The target is a DSBA-like thioredoxin domain-containing protein from Roseobacteraceae.

Target sequence: MTKIIYGHDTLCGWCFGFTPTLDAFCSSHPDVDIEVVPGGLVKGERVGSYSDMAGYIAQAEVKMTQVTGRAIGQPFRDMLQREDAPLSISAPPSHAILQMKALAPERALEFAHVIQDAHFLNGKDLNLAATYDEICDAHGYPKLDTQAIVSATEESPLVADSYNRSASLGIQSYPTILVYSDDNTLLGQIASVYQPEAFRARFDEIVSFKKVSATHTVPS

Starting minibinder: PDELIEQIKAVDPEKDEDRYEEILAELKDSGNKRLEDLAYFFIMFGDPRQTDAALEHIDRKAQ

A model of the two together, with the target as the first chain:
């Protein structure tokens, strides 16, 4: 079975813009297994208040919308303007996704998209337990350990394992799709492709190639 | 460091995805905080065509 690894970060605006492209692909390729792998975009010294980034994001979102066709929600824009805007930190939503991967692996990608939409469309604070409780209730997901989520950092064992795995897979930006054959051979990667037809064409090109000496497999 | 900035400004991610990802990786791994911050700006929301504006913001915050 062809397998895809999705290098992802909840706080990545390009990942948010990529969701419709990936969803269209998954709908037309139900036999392709996909695993979301959180990578840790905002960690260490980069952690900070959204209010510090409001001007940047306001300018940058125009281009993201132009390229992907996806618009940021007004509640998110309003959140950026608050002096008490929440902390921008990848570890809590990463931890939530990693818990969902263990509890309901078949729903983990959907969950990753739902919490990202809650953030970029509805301005929900991903550092609050209530955000995850409300999402899980509304969508019928298993209950999460929200105390572990809201206290998570890049040093929390679950998060650190995922971020180390993302790095060991060679994932250097987000979104990144790694495409594997059924014998765990890395066939290629797709990044910076935000249209369903272009993504499918790139995927088809990757899987149609026969590598002459592909002996290296990506560790799992 | 100025060479990587010139390289990223010259690439169109939609037309040369492999080259863009290569330069992003070099920025991230440069050991230079200014270049690392630029890479993460592009990954989060930004676009290489906004490089000069991103660098102005990065430089102001470093003051």
């Amino acid at each position: 079975m062809t397998k895809i690894i999705y290098g992802h970060d909840t706080l990545c605006g390009w990942c948010f813009g990529f969701t419709p492209t990936l969803d269209a692909f998954c709908s037309s390729h139900p036999d392709v297994d996909i695993e979301v792998v959180p990578g840790g975009l905002v960690k260490g010294e980069r952690v900070g208040s959204y209010s510090d980034m409001a001007g940047y994001i306001a300018q940058a979102e125009v281009k993201m919308t132009q390229v992907t066709g996806r618009a940021i929600g007004q509640p998110f824009r309003d959140m950026l303007q608050r002096e008490d805007a929440p902390l921008s930190i990848s570890a809590p939503p990463s931890h939530a996704i990693l818990q969902m991967k263990a509890l309901a692996p078949e729903r983990a990608l959907e969950f990753a998209h739902v919490i990202q939409d809650a953030h970029f469309l509805n301005g929900k604070d991903l550092n609050l337990a209530a955000t995850y409780d409300e999402i899980c209730d509304a969508h019928g997901y298993p209950k999460l350990d929200t105390q572990a989520i809201v206290s998570a950092t890049e040093e929390s064992p679950l998060v650190a394992d995922s971020y180390n795995r993302s790095a060991s897979l060679g994932i250097q930006s987000y979104p990144t799709i790694l495409v594997y054959s059924d014998d765990n051979t890395l066939l290629g990667q797709i990044a910076s492709v935000y249209q369903p037809e272009a993504f499918r064409a790139r995927f088809d090109e990757i899987v149609s190639f026969k590598k002459v000496s592909a002996t290296h497999t990506v560790p799992s | 460091p100025d060479e990587l900035i010139e390289q990223i400004k010259a690439v169109d991610p939609e037309k040369d995805e492999d080259r863009y990802e290569e330069i992003l990786a070099e920025l991230k791994d440069s050991g230079n905080k200014r270049l690392e911050d630029l890479a993460y700006f592009f990954i989060m929301f930004g676009d290489p065509r906004q490089t000069d504006a991103a660098l102005e913001h990065i430089d102001r915050k470093a003051q």

Nothing here comes from an assay: the structures and every effect on binding are a model's predictions.

The first step makes two swaps in the binder, Glu17→Tyr and Tyr40→Glu, and computed binding goes down sharply. Glu17, in helix 2, originally forms a salt bridge with target Arg202 and a hydrogen bond to the backbone of target Ala191. Tyr40, in helix 3, lies against target Leu41 and Arg46. The variant cannot be placed reliably on the target, so its contacts are unknown, and neither swap can be singled out. The starting sequence remains the working design.

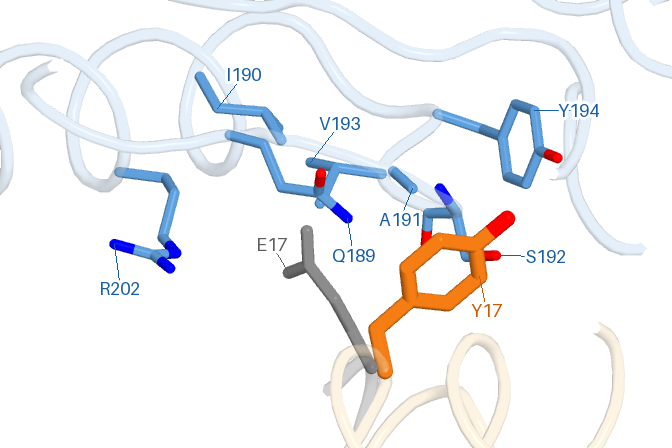
Glu17→Tyr, laid onto the earlier pose, with the old side chain gray, the new one orange and target residues, including Ala191 and Arg202, blue. Dashes in these pictures mark polar contacts in a single prediction; the text follows the consensus of the predictions, so the two can differ.

With Glu14→Gln, in a binder loop, the modelled interface improves. Both side chains rest on target Val67, so the contacts do not explain the gain, although a neutral amide may be easier than a carboxylate to hold beside a hydrophobic residue. Gln14 joins the working design.

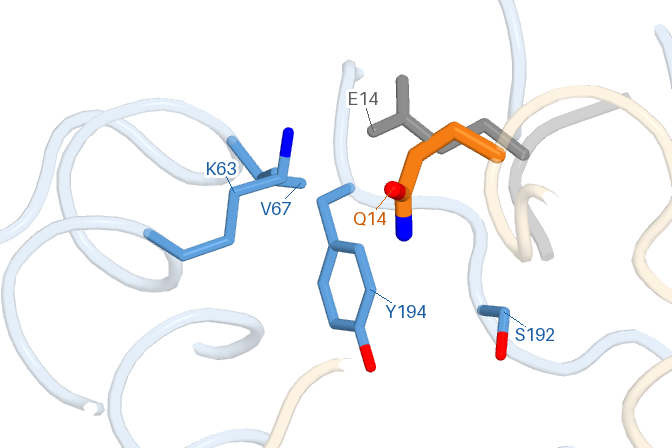
Glu14→Gln near target Lys63, Val67, Ser192 and Tyr194.

Tyr40→Phe is strongly favored by the calculation and is kept. The ring still meets target Leu41 and Arg46 and now reaches Val42 too. Removing the hydroxyl probably suits this largely nonpolar patch. The gain comes even though binder Met44 and Gln50 lose hydrogen bonds to the target backbone at Trp14 and Gln59, respectively.

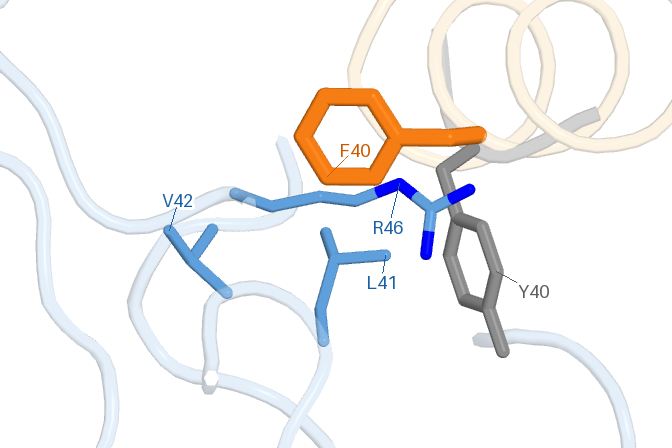
Tyr40→Phe beside target Leu41, Val42 and Arg46.

Pairing Lys28→Glu with Phe45→Pro makes the modelled interaction much weaker. In the working design, Lys28 in helix 2 touches target Gln172 and hydrogen-bonds to its backbone. Phe45, in the loop after helix 3, nestles among target Gly13, Ile57, Glu61, Met64, Ile72 and Phe120. Proline would be expected to underfill that pocket and constrain the loop, but the variant has no dependable pose and either swap could be responsible. Both are discarded.

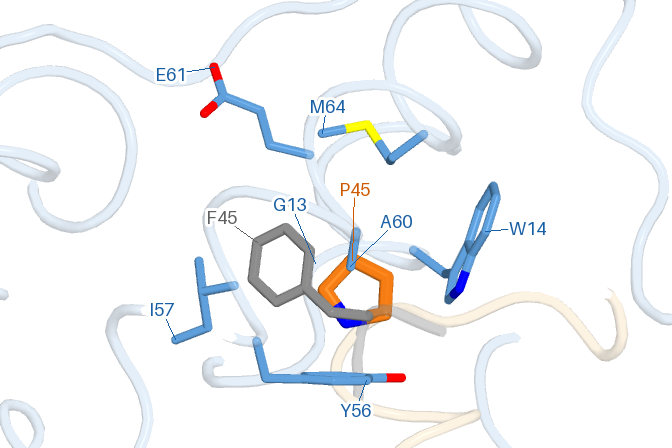
Phe45→Pro among target Gly13, Trp14, Ile57, Glu61 and Met64.

The next step combines Ala25→Glu and Ile43→Ser, and the modelled interface deteriorates greatly. Glu25, in helix 2, makes fuller contact with target Gln172 than alanine does. In helix 3, Ile43 fits against target Leu41, Ser173 and Tyr174, whereas serine only grazes target Cys12, Trp14 and Leu41. Lost hydrophobic packing is a plausible cause, though the swaps are not separated. The working design is unchanged.

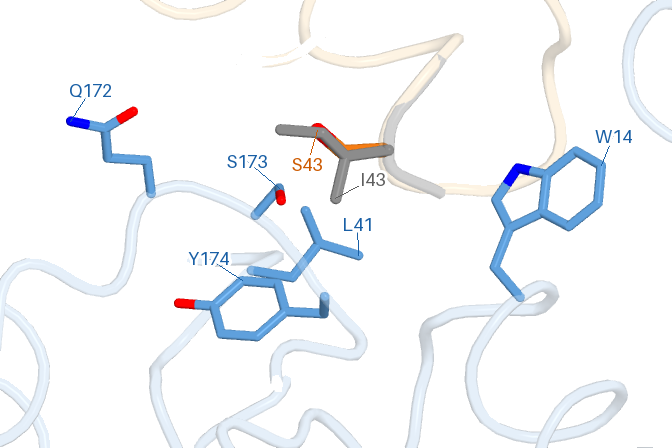
Ile43→Ser with target Trp14, Leu41, Ser173 and Tyr174.

Ile43→Val leaves computed binding about level. Valine retains the contacts with target Leu41, Ser173 and Tyr174, suggesting that a slightly smaller branched hydrophobic side chain suffices here. Isoleucine stays.

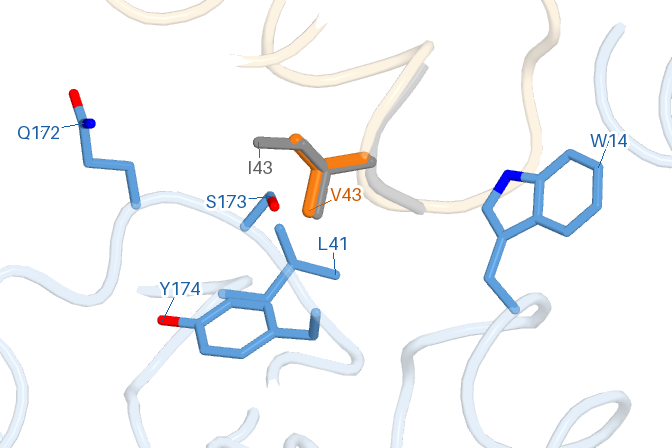
Ile43→Val beside target Leu41, Ser173 and Tyr174.

For Ile43→Leu, the calculation shows no clear preference. Leucine holds on to target Leu41 and Ser173 but not Tyr174. Nearby, binder Met44 gains contact with target Val42, while binder Phe45 loses target Glu61 and Ile72. The site appears to absorb modest changes in aliphatic shape, and the working design keeps Ile43.

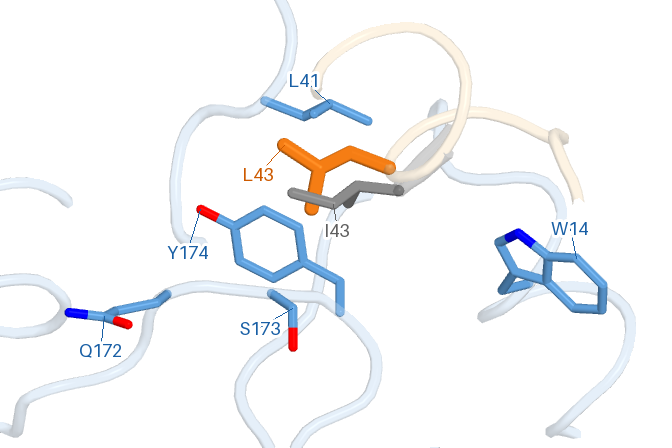
Ile43→Leu near target Leu41, Ser173 and Tyr174.

Phe40→Asp is strongly disfavored by the calculation. Aspartate forms a salt bridge with target Arg46 and still touches target Leu41, but no longer reaches Val42. Binder Glu17 and Lys28 also lose their hydrogen bonds to the target backbone. The new charge pair apparently cannot repay the loss of a ring covering nonpolar surface, so Phe40 is retained.

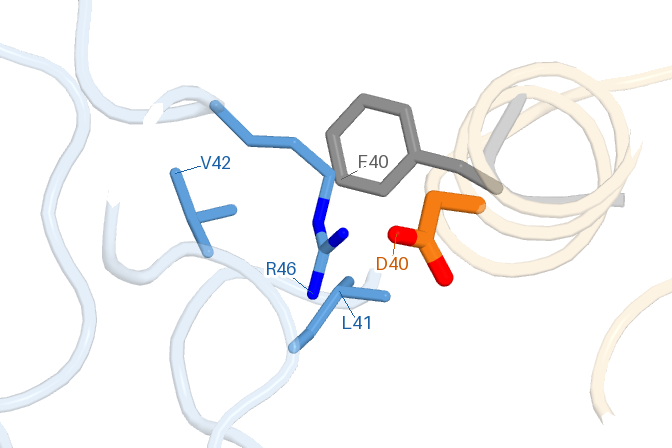
Phe40→Asp with target Leu41, Val42 and Arg46.

When the binder takes Asp29→Asn and Phe41→Leu together, the modelled interaction gets stronger. Asp29, in helix 2, only brushes target Gln172, whereas asparagine hydrogen-bonds to it. In helix 3, binder Leu41 preserves the phenylalanine's contacts with target Met53 and Tyr56, including a backbone hydrogen bond to the latter. Hydrogen bonds also appear from binder Glu36 to target Arg46 and from binder Gln50 to target Gln59. The added polar contacts may account for the gain, but neither swap is tested alone. Both are carried forward.

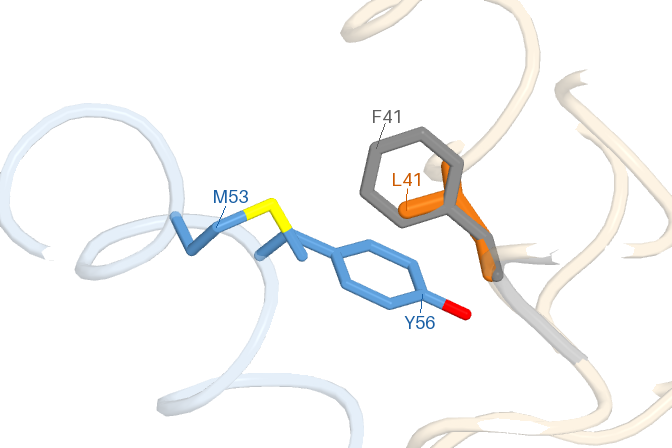
Phe41→Leu beside target Met53 and Tyr56.

After Leu24→Tyr and Glu36→Arg, computed binding goes down. Leu24, in helix 2, scarcely reaches target Ser173; tyrosine lies against it and hydrogen-bonds to the backbone of target Gln172. However, binder Lys28 loses its own bond to that backbone, so one contact may simply displace another. Arg36, in helix 3, keeps the backbone hydrogen bond to target Arg46 but may suffer from sharing its positive charge. Neither swap is adopted.

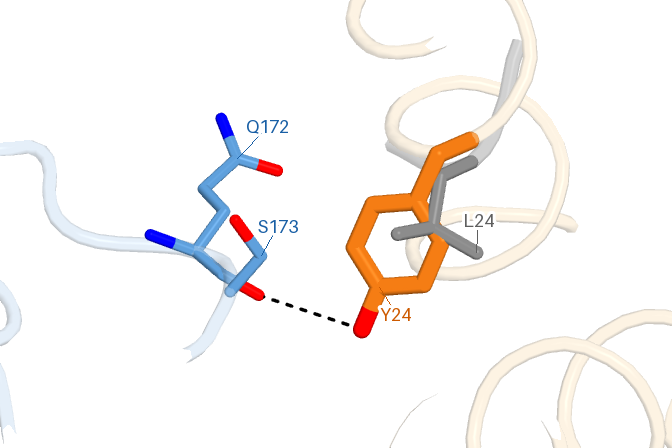
Leu24→Tyr next to target Gln172 and Ser173.

With Phe45→Asp, the modelled interface deteriorates. Aspartate makes only glancing contact with target residues such as Gly13, Ile57 and Met64, and none with Ile72 or Phe120. Binder Leu41 also loses its contact with target Met53 and its hydrogen bond to target Tyr56. A short, charged side chain is probably a poor match for this hydrophobic pocket, and Phe45 remains.

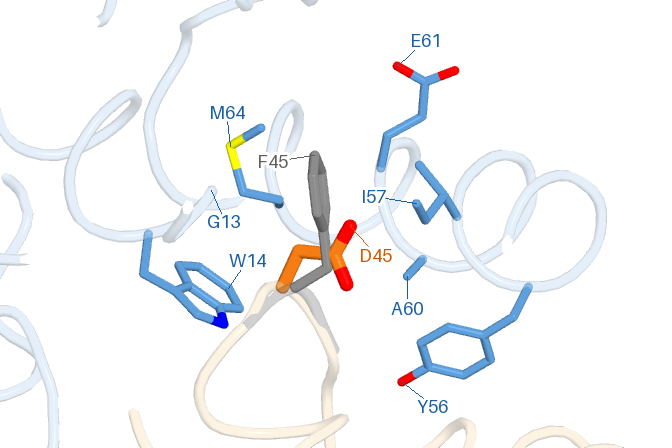
Phe45→Asp among target Gly13, Trp14, Tyr56, Ile57 and Met64.

The binder swap Leu41→Val leaves the modelled interaction roughly unchanged. Valine still sits against target Tyr56, though without the backbone hydrogen bond or the contact with target Met53. Nonpolar contact with the tyrosine may be the main need at this position. The working design keeps leucine.

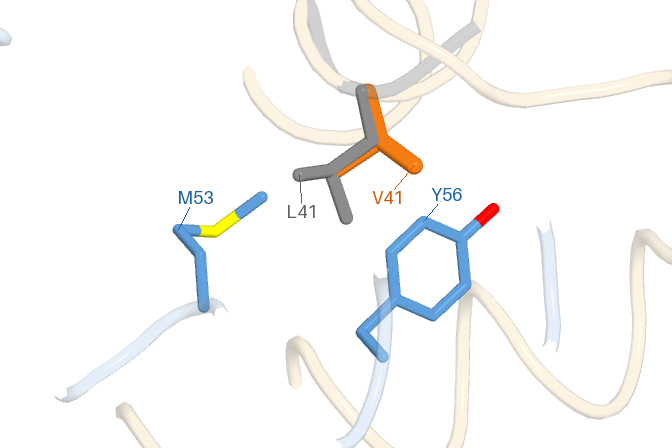
Binder Leu41→Val with target Met53 and Tyr56.

A step joining Glu17→Leu to Ile43→Tyr sends computed binding steeply down. Leu17 touches target Ser192 but gives up the glutamate's bonds to target Ala191 and Arg202. Tyr43 keeps target Ser173 while losing target Leu41 and Tyr174, perhaps because the ring is too bulky to sit where isoleucine does. Either loss could contribute, and the pair is dropped.

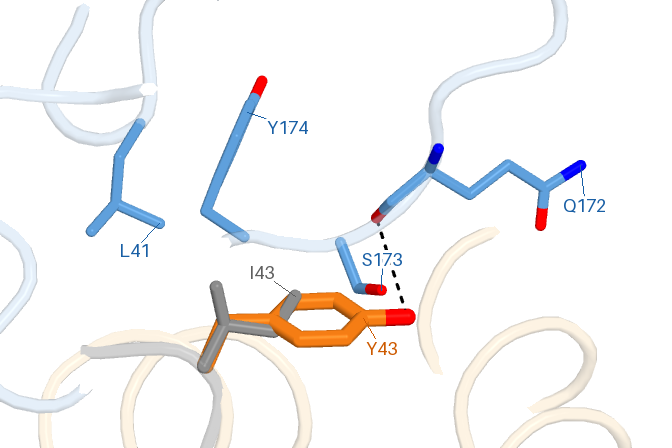
Ile43→Tyr near target Leu41, Gln172, Ser173 and Tyr174.

Glu17→Pro with Arg49→Glu is favored by the calculation, and both swaps enter the working design. Arg49, in a binder loop, holds a positive charge close to target Lys63; glutamate replaces that likely repulsion with a salt bridge. Pro17 trades the bonds to target Ala191 and Arg202 for contact with target Ser192. The charge reversal is a plausible source of the gain, though it is not isolated. Because Leu17 makes the same trade as proline, this result also hints that Tyr43 is the larger liability in the preceding step.

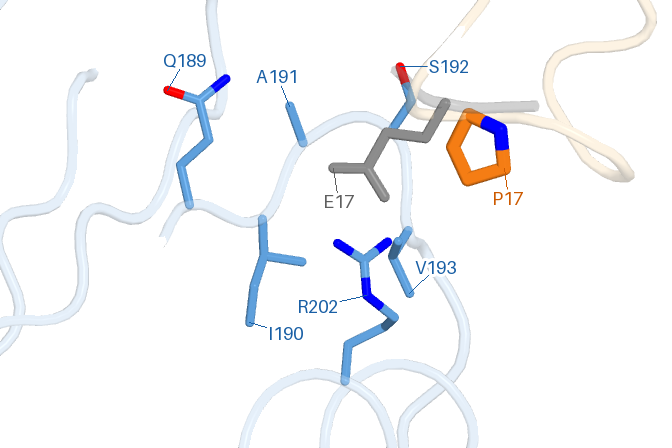
Glu17→Pro beside target Ala191, Ser192 and Arg202.

With Gln7→Ala and Lys28→Gly, computed binding holds about steady. Position 7, in helix 1, has no persistent target contact in either form. Gly28 lacks the lysine's contacts with target Gln172, and binder Ala25 loses its packing there too, so these interactions seem dispensable in this setting. Neither swap is kept.

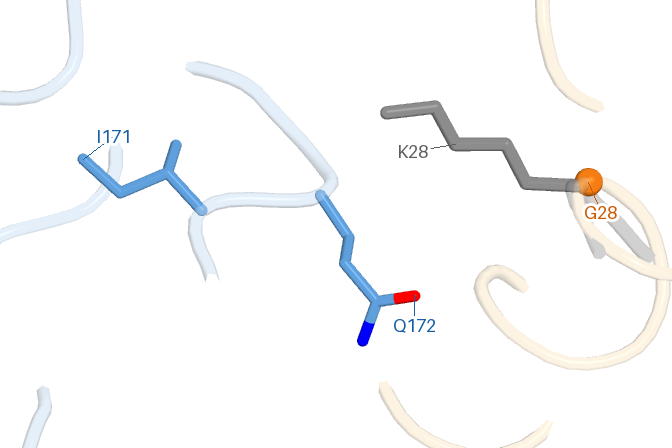
Lys28→Gly near target Ile171 and Gln172.

The best design of the series carries Glu14→Gln, Glu17→Pro, Asp29→Asn, Tyr40→Phe, Phe41→Leu and Arg49→Glu. The calculation strongly favors it over the start, and its interface is modelled with confidence.

Final sequence: PDELIEQIKAVDPQKDPDRYEEILAELKNSGNKRLEDLAFLFIMFGDPEQTDAALEHIDRKAQ

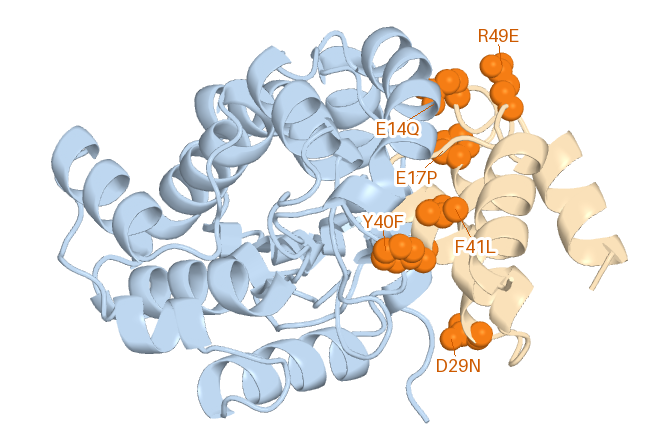
The whole final complex, with the target pale blue, the binder pale orange and side chains that differ from the start as orange spheres.

Against this target, the predictions favor a hydrophobic center built from binder helix 3 and the following loop. Phenylalanine is the preferred residue of those tried at position 40, over target Leu41, Val42 and Arg46, and at position 45, in the pocket lined by target Ile57, Met64, Ile72 and Phe120. Binder position 43 accepts isoleucine, valine or leucine, and position 41 accepts leucine or valine against target Tyr56.

Around that center, the predictions favor neutral glutamine at binder position 14 and, on evidence from paired swaps, asparagine at 29 facing target Gln172 and glutamate at 49 facing target Lys63. Binder Glu21 hydrogen-bonds to target Ser173 and Ser192 but is never varied, while the original polar contacts at 17 and 28 appear optional. The calculation disfavors aspartate at 40 or 45, even where it gains a salt bridge. Less certainly, since each comes with a second swap, it argues against tyrosine at 24, arginine at 36, glutamate at 40, serine or tyrosine at 43, and proline at 45.